Interviewer: What surface does the binder cover on this target, a FlgD Ig-like domain-containing protein from unclassified Spirochaetota?

The target sequence is: MKFRNKIILVLMLTLSQPLYALDMKSIVAYPVPFNPEKTKLIVDNPAASFGAHKVLLSIFDVNGDMVLKKTLSAFPVYWNGRNGGGRLVKPGLYIIKIEIDDDNGDYGKKIIRILVDY

The starting nanobody is: QVQLVESGGGLVQAGGSLRLSCAASGFTLTNAIVRWYRQAPGKEREWVAAISGIGDSTYYADSVKGRFTISRDNAKNTVYLQMNSLKPEDTAVYYCNVVSAISPDRELNYWGQGTQVTVSA

Predicted structure:
């Protein structure tokens, strides 16, 4: 009895990691395909109840080269399809990395692949 | 003129069902991400559900999973929230929301006026 209760308690303690690990599953990017001549890409979090937080948006091409890096304070986050020099990126696949640091020190990361098509 | 109009709210007993509608005029909801939020008096607005894209991926807050279903009817330019097994804690004003970019230089954030849902014990 006592030994099984201690095992259950230890398992519950190991499973009681911070309950505030950020849930990134609702973060989406749209429209896809993305046509920067007609619209902006919108990165949004419908469940955005992280409190005060920072959003780091990093965009890469398929070679892993940085296209853009922006820090913002809230969702939705927008991208006009231009690199850091203000030039429109070429059609192709791009990787959107979203990183969130909240005011409790919790961290989340999500990778979204998008198609730029125009 | 762009509008989002919610309807279908009302008074229902706990355990009952309601279907909310979010009808758009002046723009199309096809391929848009449409979200439902709710706000009880004196509380912060909270996200409830979302539907996105051509594939109609759906997302739900944990408090409503298995009870609420979001759906889209593109022919009617309308999104629905089917609410089953309603609880008193579901009592709130329900709002639909669309975030859109209408050109490379402009973003829009559309909110309806809301529809009241009251669930009695």
């Amino acid at each position: 009895m006592k030994f099984r209760n201690k095992i259950i308690l230890v398992l519950m303690l190991t499973l009681s990691q911070p309950l505030y690990a950020l849930d990134m599953k609702s973060i989406v990017a749209y429209p896809v395909p993305f046509n920067p001549e007609k619209t902006k890409l919108i990165v949004d979090n419908p469940a955005a109840s992280f409190g005060a937080h920072k959003v780091l948006l990093s965009i890469f091409d398929v070679n892993g080269d940085m296209v853009l890096k922006k820090t913002l304070s809230a969702f939705p986050v927008y991208w006009n399809g231009r690199n850091g020099g203000g030039r429109l990126v070429k059609p192709g696949l791009y990787i959107i990395k979203i990183e969130i640091d909240d005011d409790n020190g919790d961290y989340g990361k999500k990778i979204i692949r998008i198609l730029v098509d125009y | 003129q762009v509008q989002l109009v919610e309807s279908g709210g009302g008074l229902v007993q706990a355990g009952g069902s309601l279907r909310l509608s979010c009808a758009a005029s002046g723009f199309t909801l096809t391929n848009a991400i449409v979200r439902w939020y709710r706000q009880a008096p004196g509380k912060e607005r909270e996200w409830v559900a979302a539907i996105s894209g051509i594939g109609d991926s759906t997302y739900y807050a944990d408090s409503v999973k298995g009870r609420f279903t979001i759906s889209r009817d593109n022919a009617k330019n309308t999104v629905y929230l089917q609410m089953n097994s309603l609880k008193p804690e579901d009592t709130a004003v329900y709002y639909c929301n669309v975030v859109s970019a209408i050109s490379p230089d402009r973003e829009l954030n559309y909110w309806g006026q809301g529809t009241q849902v009251t669930v009695s014990a």

Designer: It covers a patch of strands bearing the target's Val28, Tyr30, Ile42, Asp44 and Tyr78. Beside them lie a loop containing Pro46 and a charged loop running through Glu37, Lys38, Thr39 and Lys40. All the structures and outcomes here are computed predictions, plausible but unconfirmed by measurement.

Interviewer: The first trial changes the binder's serine 103 to tyrosine. What happens?

Designer: Ser103, in the CDR3 loop, grazes the target's Lys38, Thr39 and Lys40. The swap ranks lower, so the starting design remains the reference, meaning the best so far. No reliable pose emerges, and I can only suggest that a large ring fits poorly beside this loop.

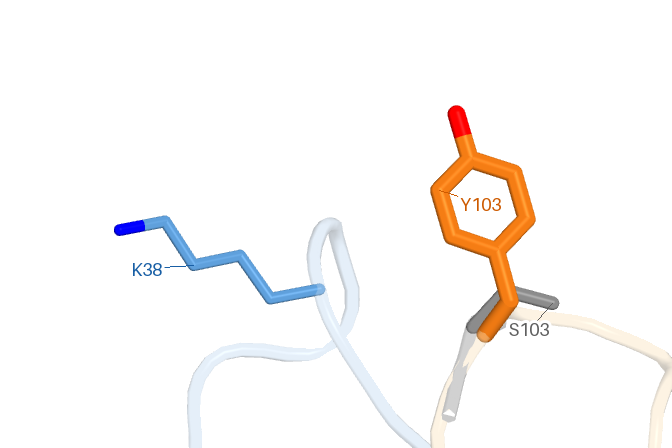
Serine 103 to tyrosine near target Lys38, with the old side chain gray, the new one orange and the target blue. Dashes in these pictures mark polar contacts in a single prediction; a bond that most other predictions lack is treated as absent in the text.

Interviewer: What about isoleucine 33 to methionine with serine 52 to valine?

Designer: Ile33 in CDR1 rests against the target's Tyr30, while Ser52 in CDR2 has no lasting contact. This pair ranks far higher and becomes the reference. Met33 reaches the target's Tyr30, Asp44 and Pro46, and Val52 meets its Val28 and Tyr30. A long, flexible chain and a small nonpolar one probably cover this largely hydrophobic patch more fully, though the trial cannot divide the credit.

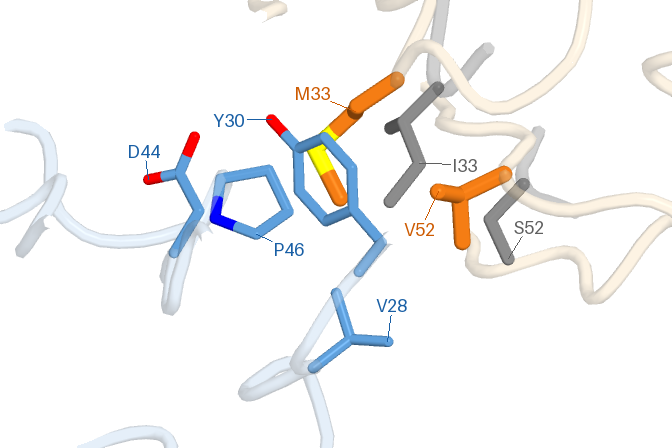
Isoleucine 33 to methionine and serine 52 to valine, with target Val28, Tyr30, Asp44 and Pro46.

Interviewer: And isoleucine 102 to tyrosine?

Designer: Ile102 in CDR3 just brushes the target's Lys38. The ranking is about the same, and the swap is not kept. Tyrosine makes the same marginal contact, so its extra bulk apparently finds little to engage.

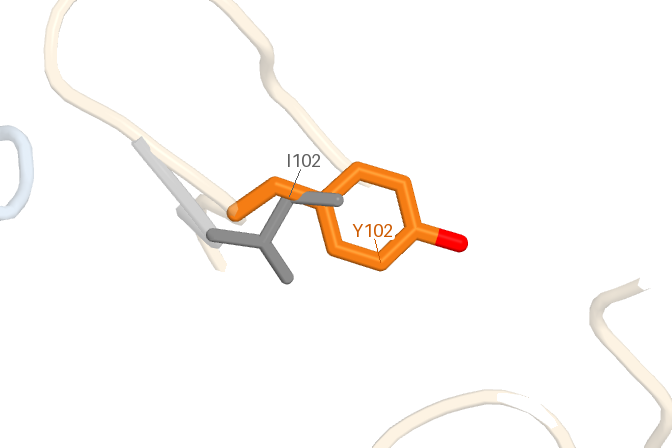
Isoleucine 102 to tyrosine, with no target residue near enough to draw.

Interviewer: How does asparagine 31 to tyrosine fare alongside aspartate 105 to glycine?

Designer: Asn31 in CDR1 lies against the target's Pro31, and Asp105 in CDR3 skims its Lys40. The result is roughly level, so the reference stays. Tyr31 adds contact with target Thr39, while Gly105 has no steady partner. Elsewhere, gains such as a salt bridge from binder Asp62 to target Lys25 may offset losses such as the backbone hydrogen bond from binder Val99 to target Tyr30.

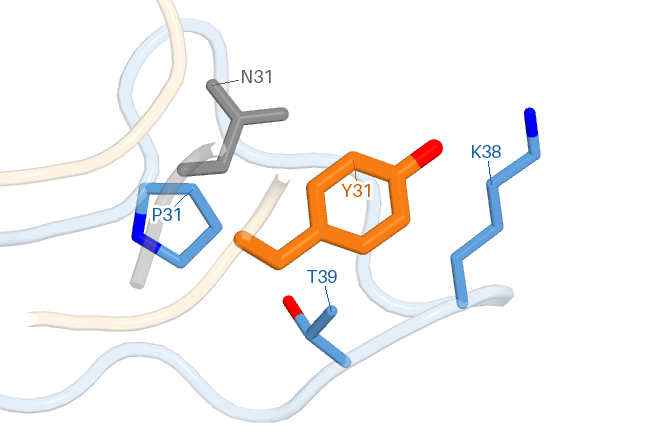
Asparagine 31 to tyrosine, with target Pro31, Lys38 and Thr39.

Interviewer: What comes of methionine 33 to alanine with serine 100 to valine?

Designer: Met33 spans the target's Tyr30, Asp44 and Pro46, and Ser100 in CDR3 lightly touches its Tyr30 and Ile42. The pair is computed to be strongly unfavorable. Ala33 retains only Tyr30, and Val100 merely grazes Ile42. Lost reach at position 33 is a likely cause, although the other swap may contribute.

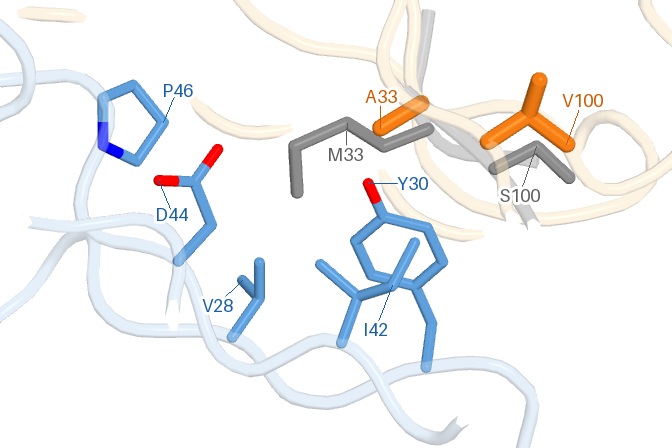
Methionine 33 to alanine and serine 100 to valine, with target Tyr30, Ile42, Asp44 and Pro46.

Interviewer: And tyrosine 59 to alanine with proline 104 to asparagine?

Designer: Tyr59 in CDR2 covers the target's Val28, and Pro104 in CDR3 sits against its Glu37 and Lys38. This design ranks lower. Asn104 hydrogen-bonds to the backbone of both loop residues, but Ala59 loses touch with the target. The new bonds may not repay the loss of aromatic packing, proline's rigidity, or both.

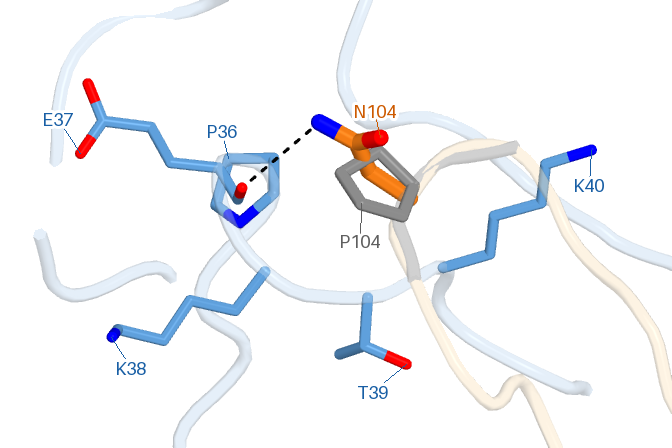
Proline 104 to asparagine, with the target loop from Pro36 to Lys40.

Interviewer: Next is alanine 50 to methionine with valine 52 to serine.

Designer: Both are in CDR2, with Ala50 against the target's Pro46 and Val52 against its Val28 and Tyr30. The combination is computed to be unfavorable. Met50 reaches Val28 and Pro46, but Ser52 makes no steady contact, and the binder's Met33 loses Pro46. Plausibly the two methionines compete for space while serine gives up useful nonpolar packing.

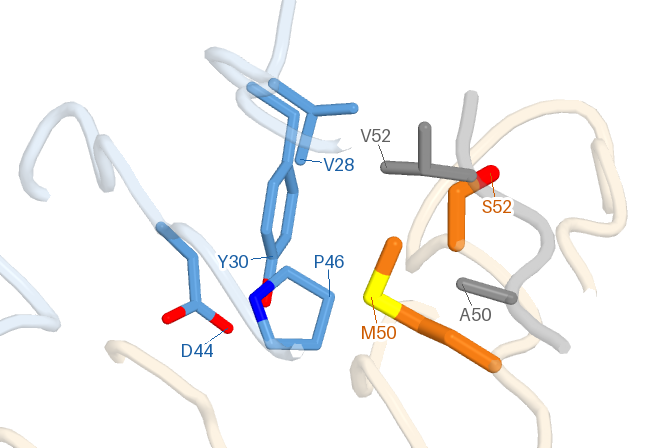
Alanine 50 to methionine and valine 52 to serine, with target Val28, Tyr30, Asp44 and Pro46.

Interviewer: What does valine 99 to proline do?

Designer: Val99 in CDR3 nestles against the target's Ile42 and Pro76, and its backbone hydrogen-bonds to target Tyr30. With proline, the design ranks far lower and has no dependable pose. Proline lacks a backbone amide hydrogen and restricts the chain's shape, so it may disrupt that bond or the path of CDR3.

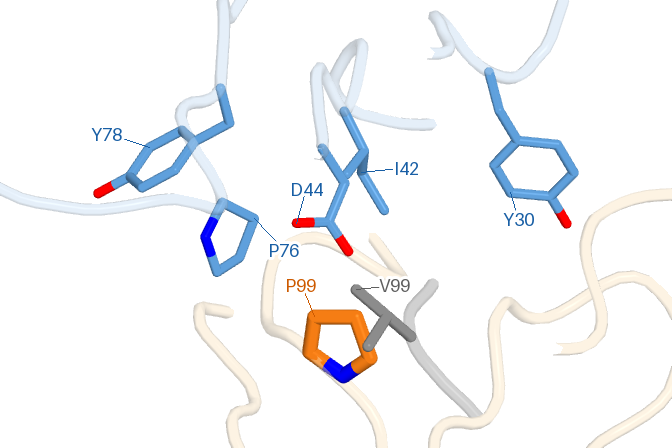
Valine 99 to proline, with target Tyr30, Ile42, Pro76 and Tyr78.

Interviewer: How about serine 103 to isoleucine with aspartate 105 to asparagine?

Designer: Ser103 skims the target's Lys38 through Lys40, and Asp105 brushes that same Lys40. Together the swaps rank lower. Ile103 gains packing and a backbone hydrogen bond with target Lys38, while Asn105 has no steady contact. The binder's Ala101 gains contacts but loses its bond to target Thr39, and the binder's Pro104 and Val52 lose target Glu37 and Val28, respectively. A bulkier residue at 103 may shift how the loop sits.

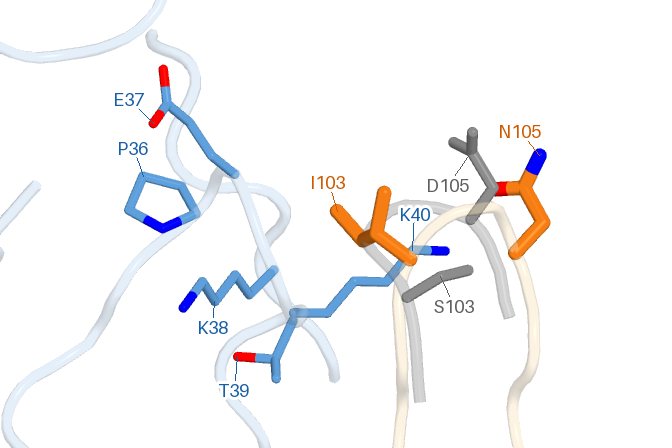
Serine 103 to isoleucine and aspartate 105 to asparagine, with target Pro36 through Lys40.

Interviewer: And proline 104 to aspartate, by itself?

Designer: Pro104 leans on the target's Glu37 and Lys38. This swap is computed to be highly unfavorable. Asp104 only grazes target Lys40, and the binder's Ala101 loses its hydrogen bond to target Thr39. I infer that proline holds CDR3 in a useful shape, and a negative charge near Glu37 may add to the cost.

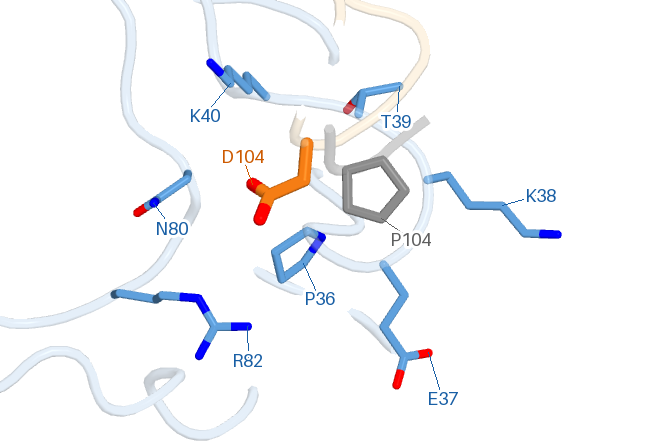
Proline 104 to aspartate, with target Pro36 through Lys40, Asn80 and Arg82.

Interviewer: What follows from methionine 33 to valine with isoleucine 102 to aspartate?

Designer: Met33 lies across the target's Tyr30, Asp44 and Pro46, whereas Ile102 hardly reaches its Lys38. The design ranks much lower. Val33 holds only Tyr30, the binder's Val52 loses that same ring, and Asp102 makes only glancing contacts. Shortening position 33 again looks costly, though the added charge is not tested separately.

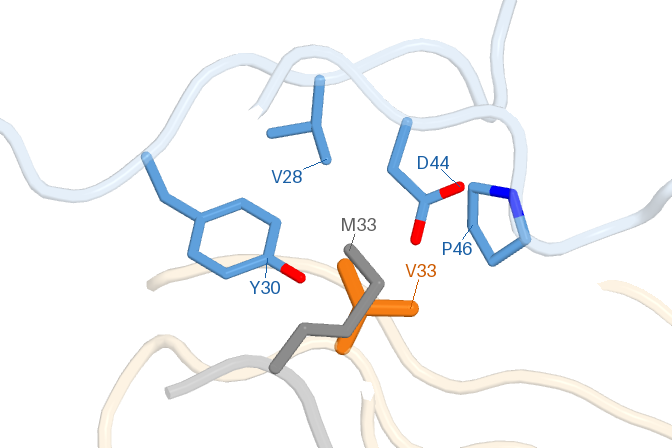
Methionine 33 to valine, with target Val28, Tyr30, Asp44 and Pro46.

Interviewer: And methionine 33 to leucine with serine 103 to tryptophan?

Designer: Met33 has those same three partners, and Ser103 sits at the edge of the target's charged loop. This pair falls far lower in the ranking. Leu33 contacts target Tyr30 and Asp44 and adds a backbone hydrogen bond to Tyr30, but misses Pro46. Trp103 scarcely engages the target, and binder Pro104 loses target Glu37. Leucine's shorter reach, tryptophan's bulk, or both could be responsible.

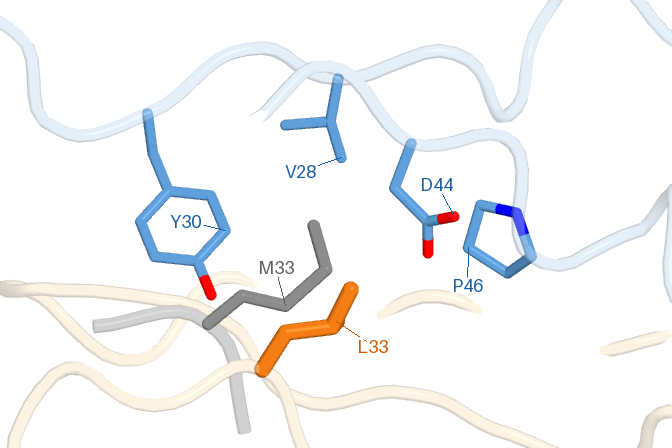
Methionine 33 to leucine, with target Val28, Tyr30, Asp44 and Pro46.

Interviewer: What happens with leucine 29 to phenylalanine?

Designer: Leu29 in CDR1 has no stable contact with the target. The swap is computed to be favorable and joins the reference. Phe29 has no steady partner either, and the binder's Met33, Ala50 and Val52 lose target Asp44, Pro46 and Val28, respectively. The contacts do not explain this gain. The ring might support CDR1 from within the nanobody, but that is conjecture.

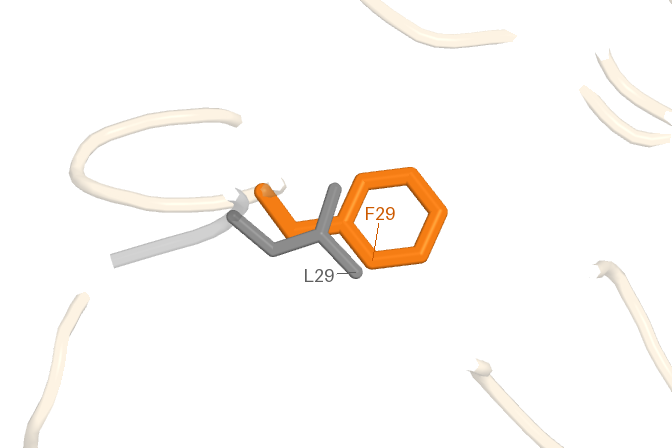
Leucine 29 to phenylalanine, with no target residue close enough to show.

Interviewer: Then threonine 30 to serine?

Designer: The binder's Thr30, also in CDR1, makes no persistent target contact. The ranking hardly moves, and threonine stays. Serine is equally unengaged, suggesting that the missing methyl group matters little.

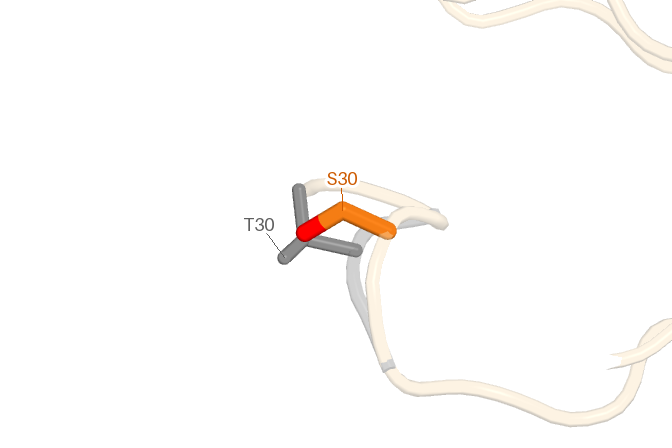
Threonine 30 to serine, with no target residue within drawing range.

Interviewer: What about aspartate 105 to glutamate?

Designer: Asp105 lightly touches the target's Lys40. The swap comes out about even and is not carried forward. Glutamate keeps both the charge and the faint contact, so its added length seems to offer nothing.

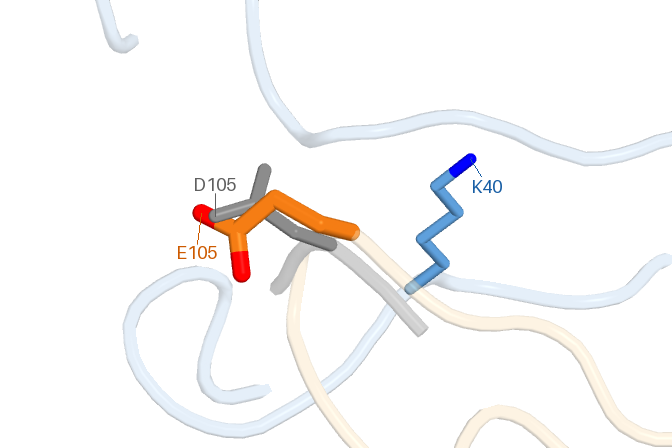
Aspartate 105 to glutamate, with target Lys40.

Interviewer: And serine 100 to threonine with isoleucine 102 to glutamate?

Designer: Ser100 grazes the target's Tyr30 and Ile42, and Ile102 its Lys38. This design ranks alongside the reference, which stays in place. Both new residues keep those slight contacts. Glu102 forms no salt bridge with Lys38, perhaps because exposed charges are already well satisfied by water.

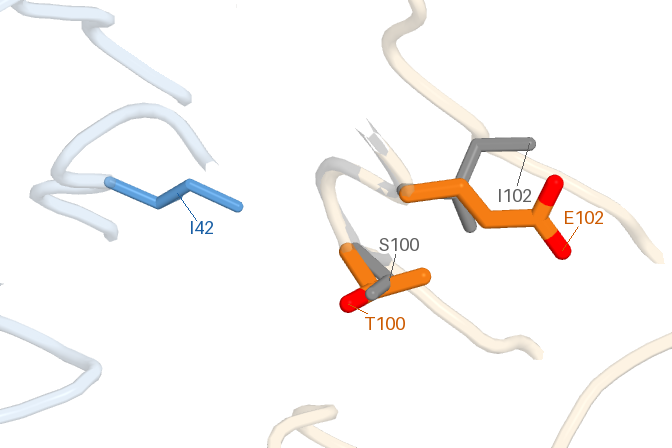
Serine 100 to threonine and isoleucine 102 to glutamate, with target Ile42.

Interviewer: How does glycine 53 to alanine fare?

Designer: Gly53 in CDR2 has no regular partner on the target. The ranking is essentially unchanged, so glycine remains. Alanine finds no partner either, and the loop presumably has room for its methyl group.

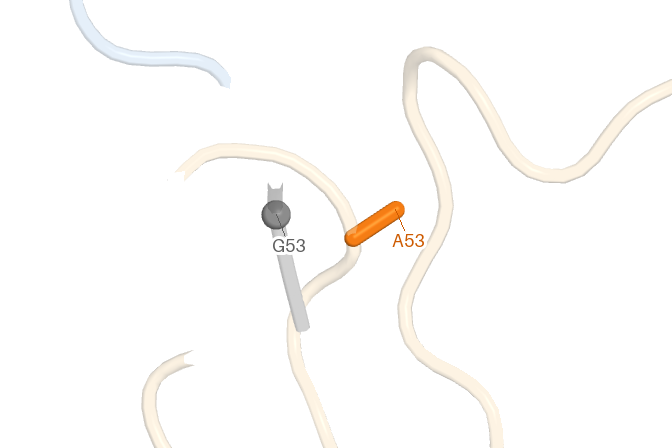
Glycine 53 to alanine, with no target residue near enough to appear.

Interviewer: What about arginine 35 to tyrosine?

Designer: Arg35 in CDR1 forms a salt bridge with the target's Asp44, rests on its Pro46 and hydrogen-bonds to its Ser49. Tyrosine ranks lower. It keeps Pro46 and hydrogen-bonds to Asp44, but the salt bridge and Ser49 bond disappear, as does the bond from binder Val99 to target Tyr30. A neutral ring probably cannot replace a long, positive side chain serving two polar partners.

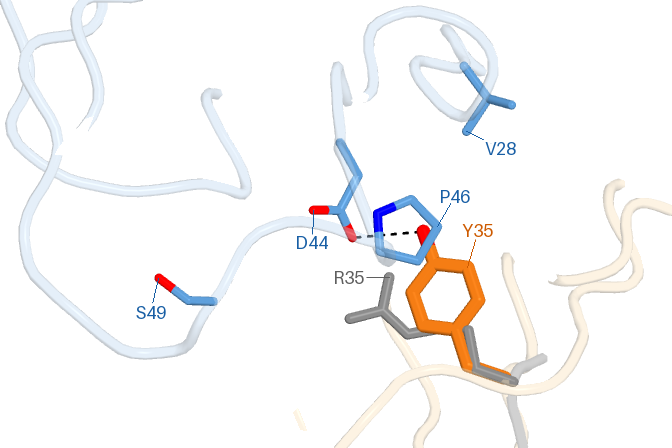
Arginine 35 to tyrosine, with target Val28, Asp44, Pro46 and Ser49.

Interviewer: Which design is best overall?

Designer: The one carrying leucine 29 to phenylalanine, isoleucine 33 to methionine and serine 52 to valine. It ranks far higher than the start, and its interface is predicted with confidence.

Its sequence is: QVQLVESGGGLVQAGGSLRLSCAASGFTFTNAMVRWYRQAPGKEREWVAAIVGIGDSTYYADSVKGRFTISRDNAKNTVYLQMNSLKPEDTAVYYCNVVSAISPDRELNYWGQGTQVTVSA

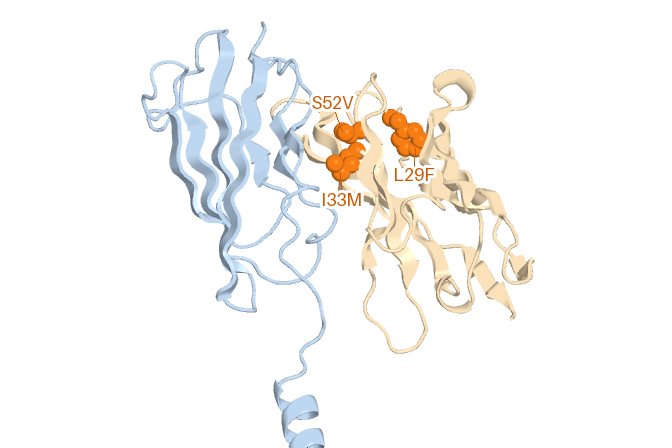
The whole final complex, with the target pale blue, the binder pale orange and side chains that differ from the start as orange spheres.

Interviewer: So what does this target want from a binder?

Designer: The predictions favor nonpolar cover over the target's Val28, Tyr30 and Pro46, supplied by the binder's long Met33, compact Val52 and aromatic Tyr59. They also favor a positive Arg35 facing target Asp44, and phenylalanine at binder position 29, although it has no steady target contact. The framework's Tyr37, Arg45, Trp47 and Trp111 extend the modelled interface along the target loop from Pro46 to Phe50, but no trial tests them.

In CDR3, the favored arrangement has Val99 against target Ile42 and Pro76, with its backbone free to bond to Tyr30, and a rigid Pro104 against target Glu37 and Lys38. The binder's Ala101 bonds to target Thr39 and its Glu107 pairs with target Lys40, both also untested. Swaps at binder positions 30, 53, 102 and 105, made singly, bring no predicted gain.

The predictions argue against proline at 99, aspartate at 104, tyrosine at 35 and bulky residues at 103. They also discourage shortening 33 or stripping the nonpolar side chains from 52 and 59, though that evidence comes from paired swaps.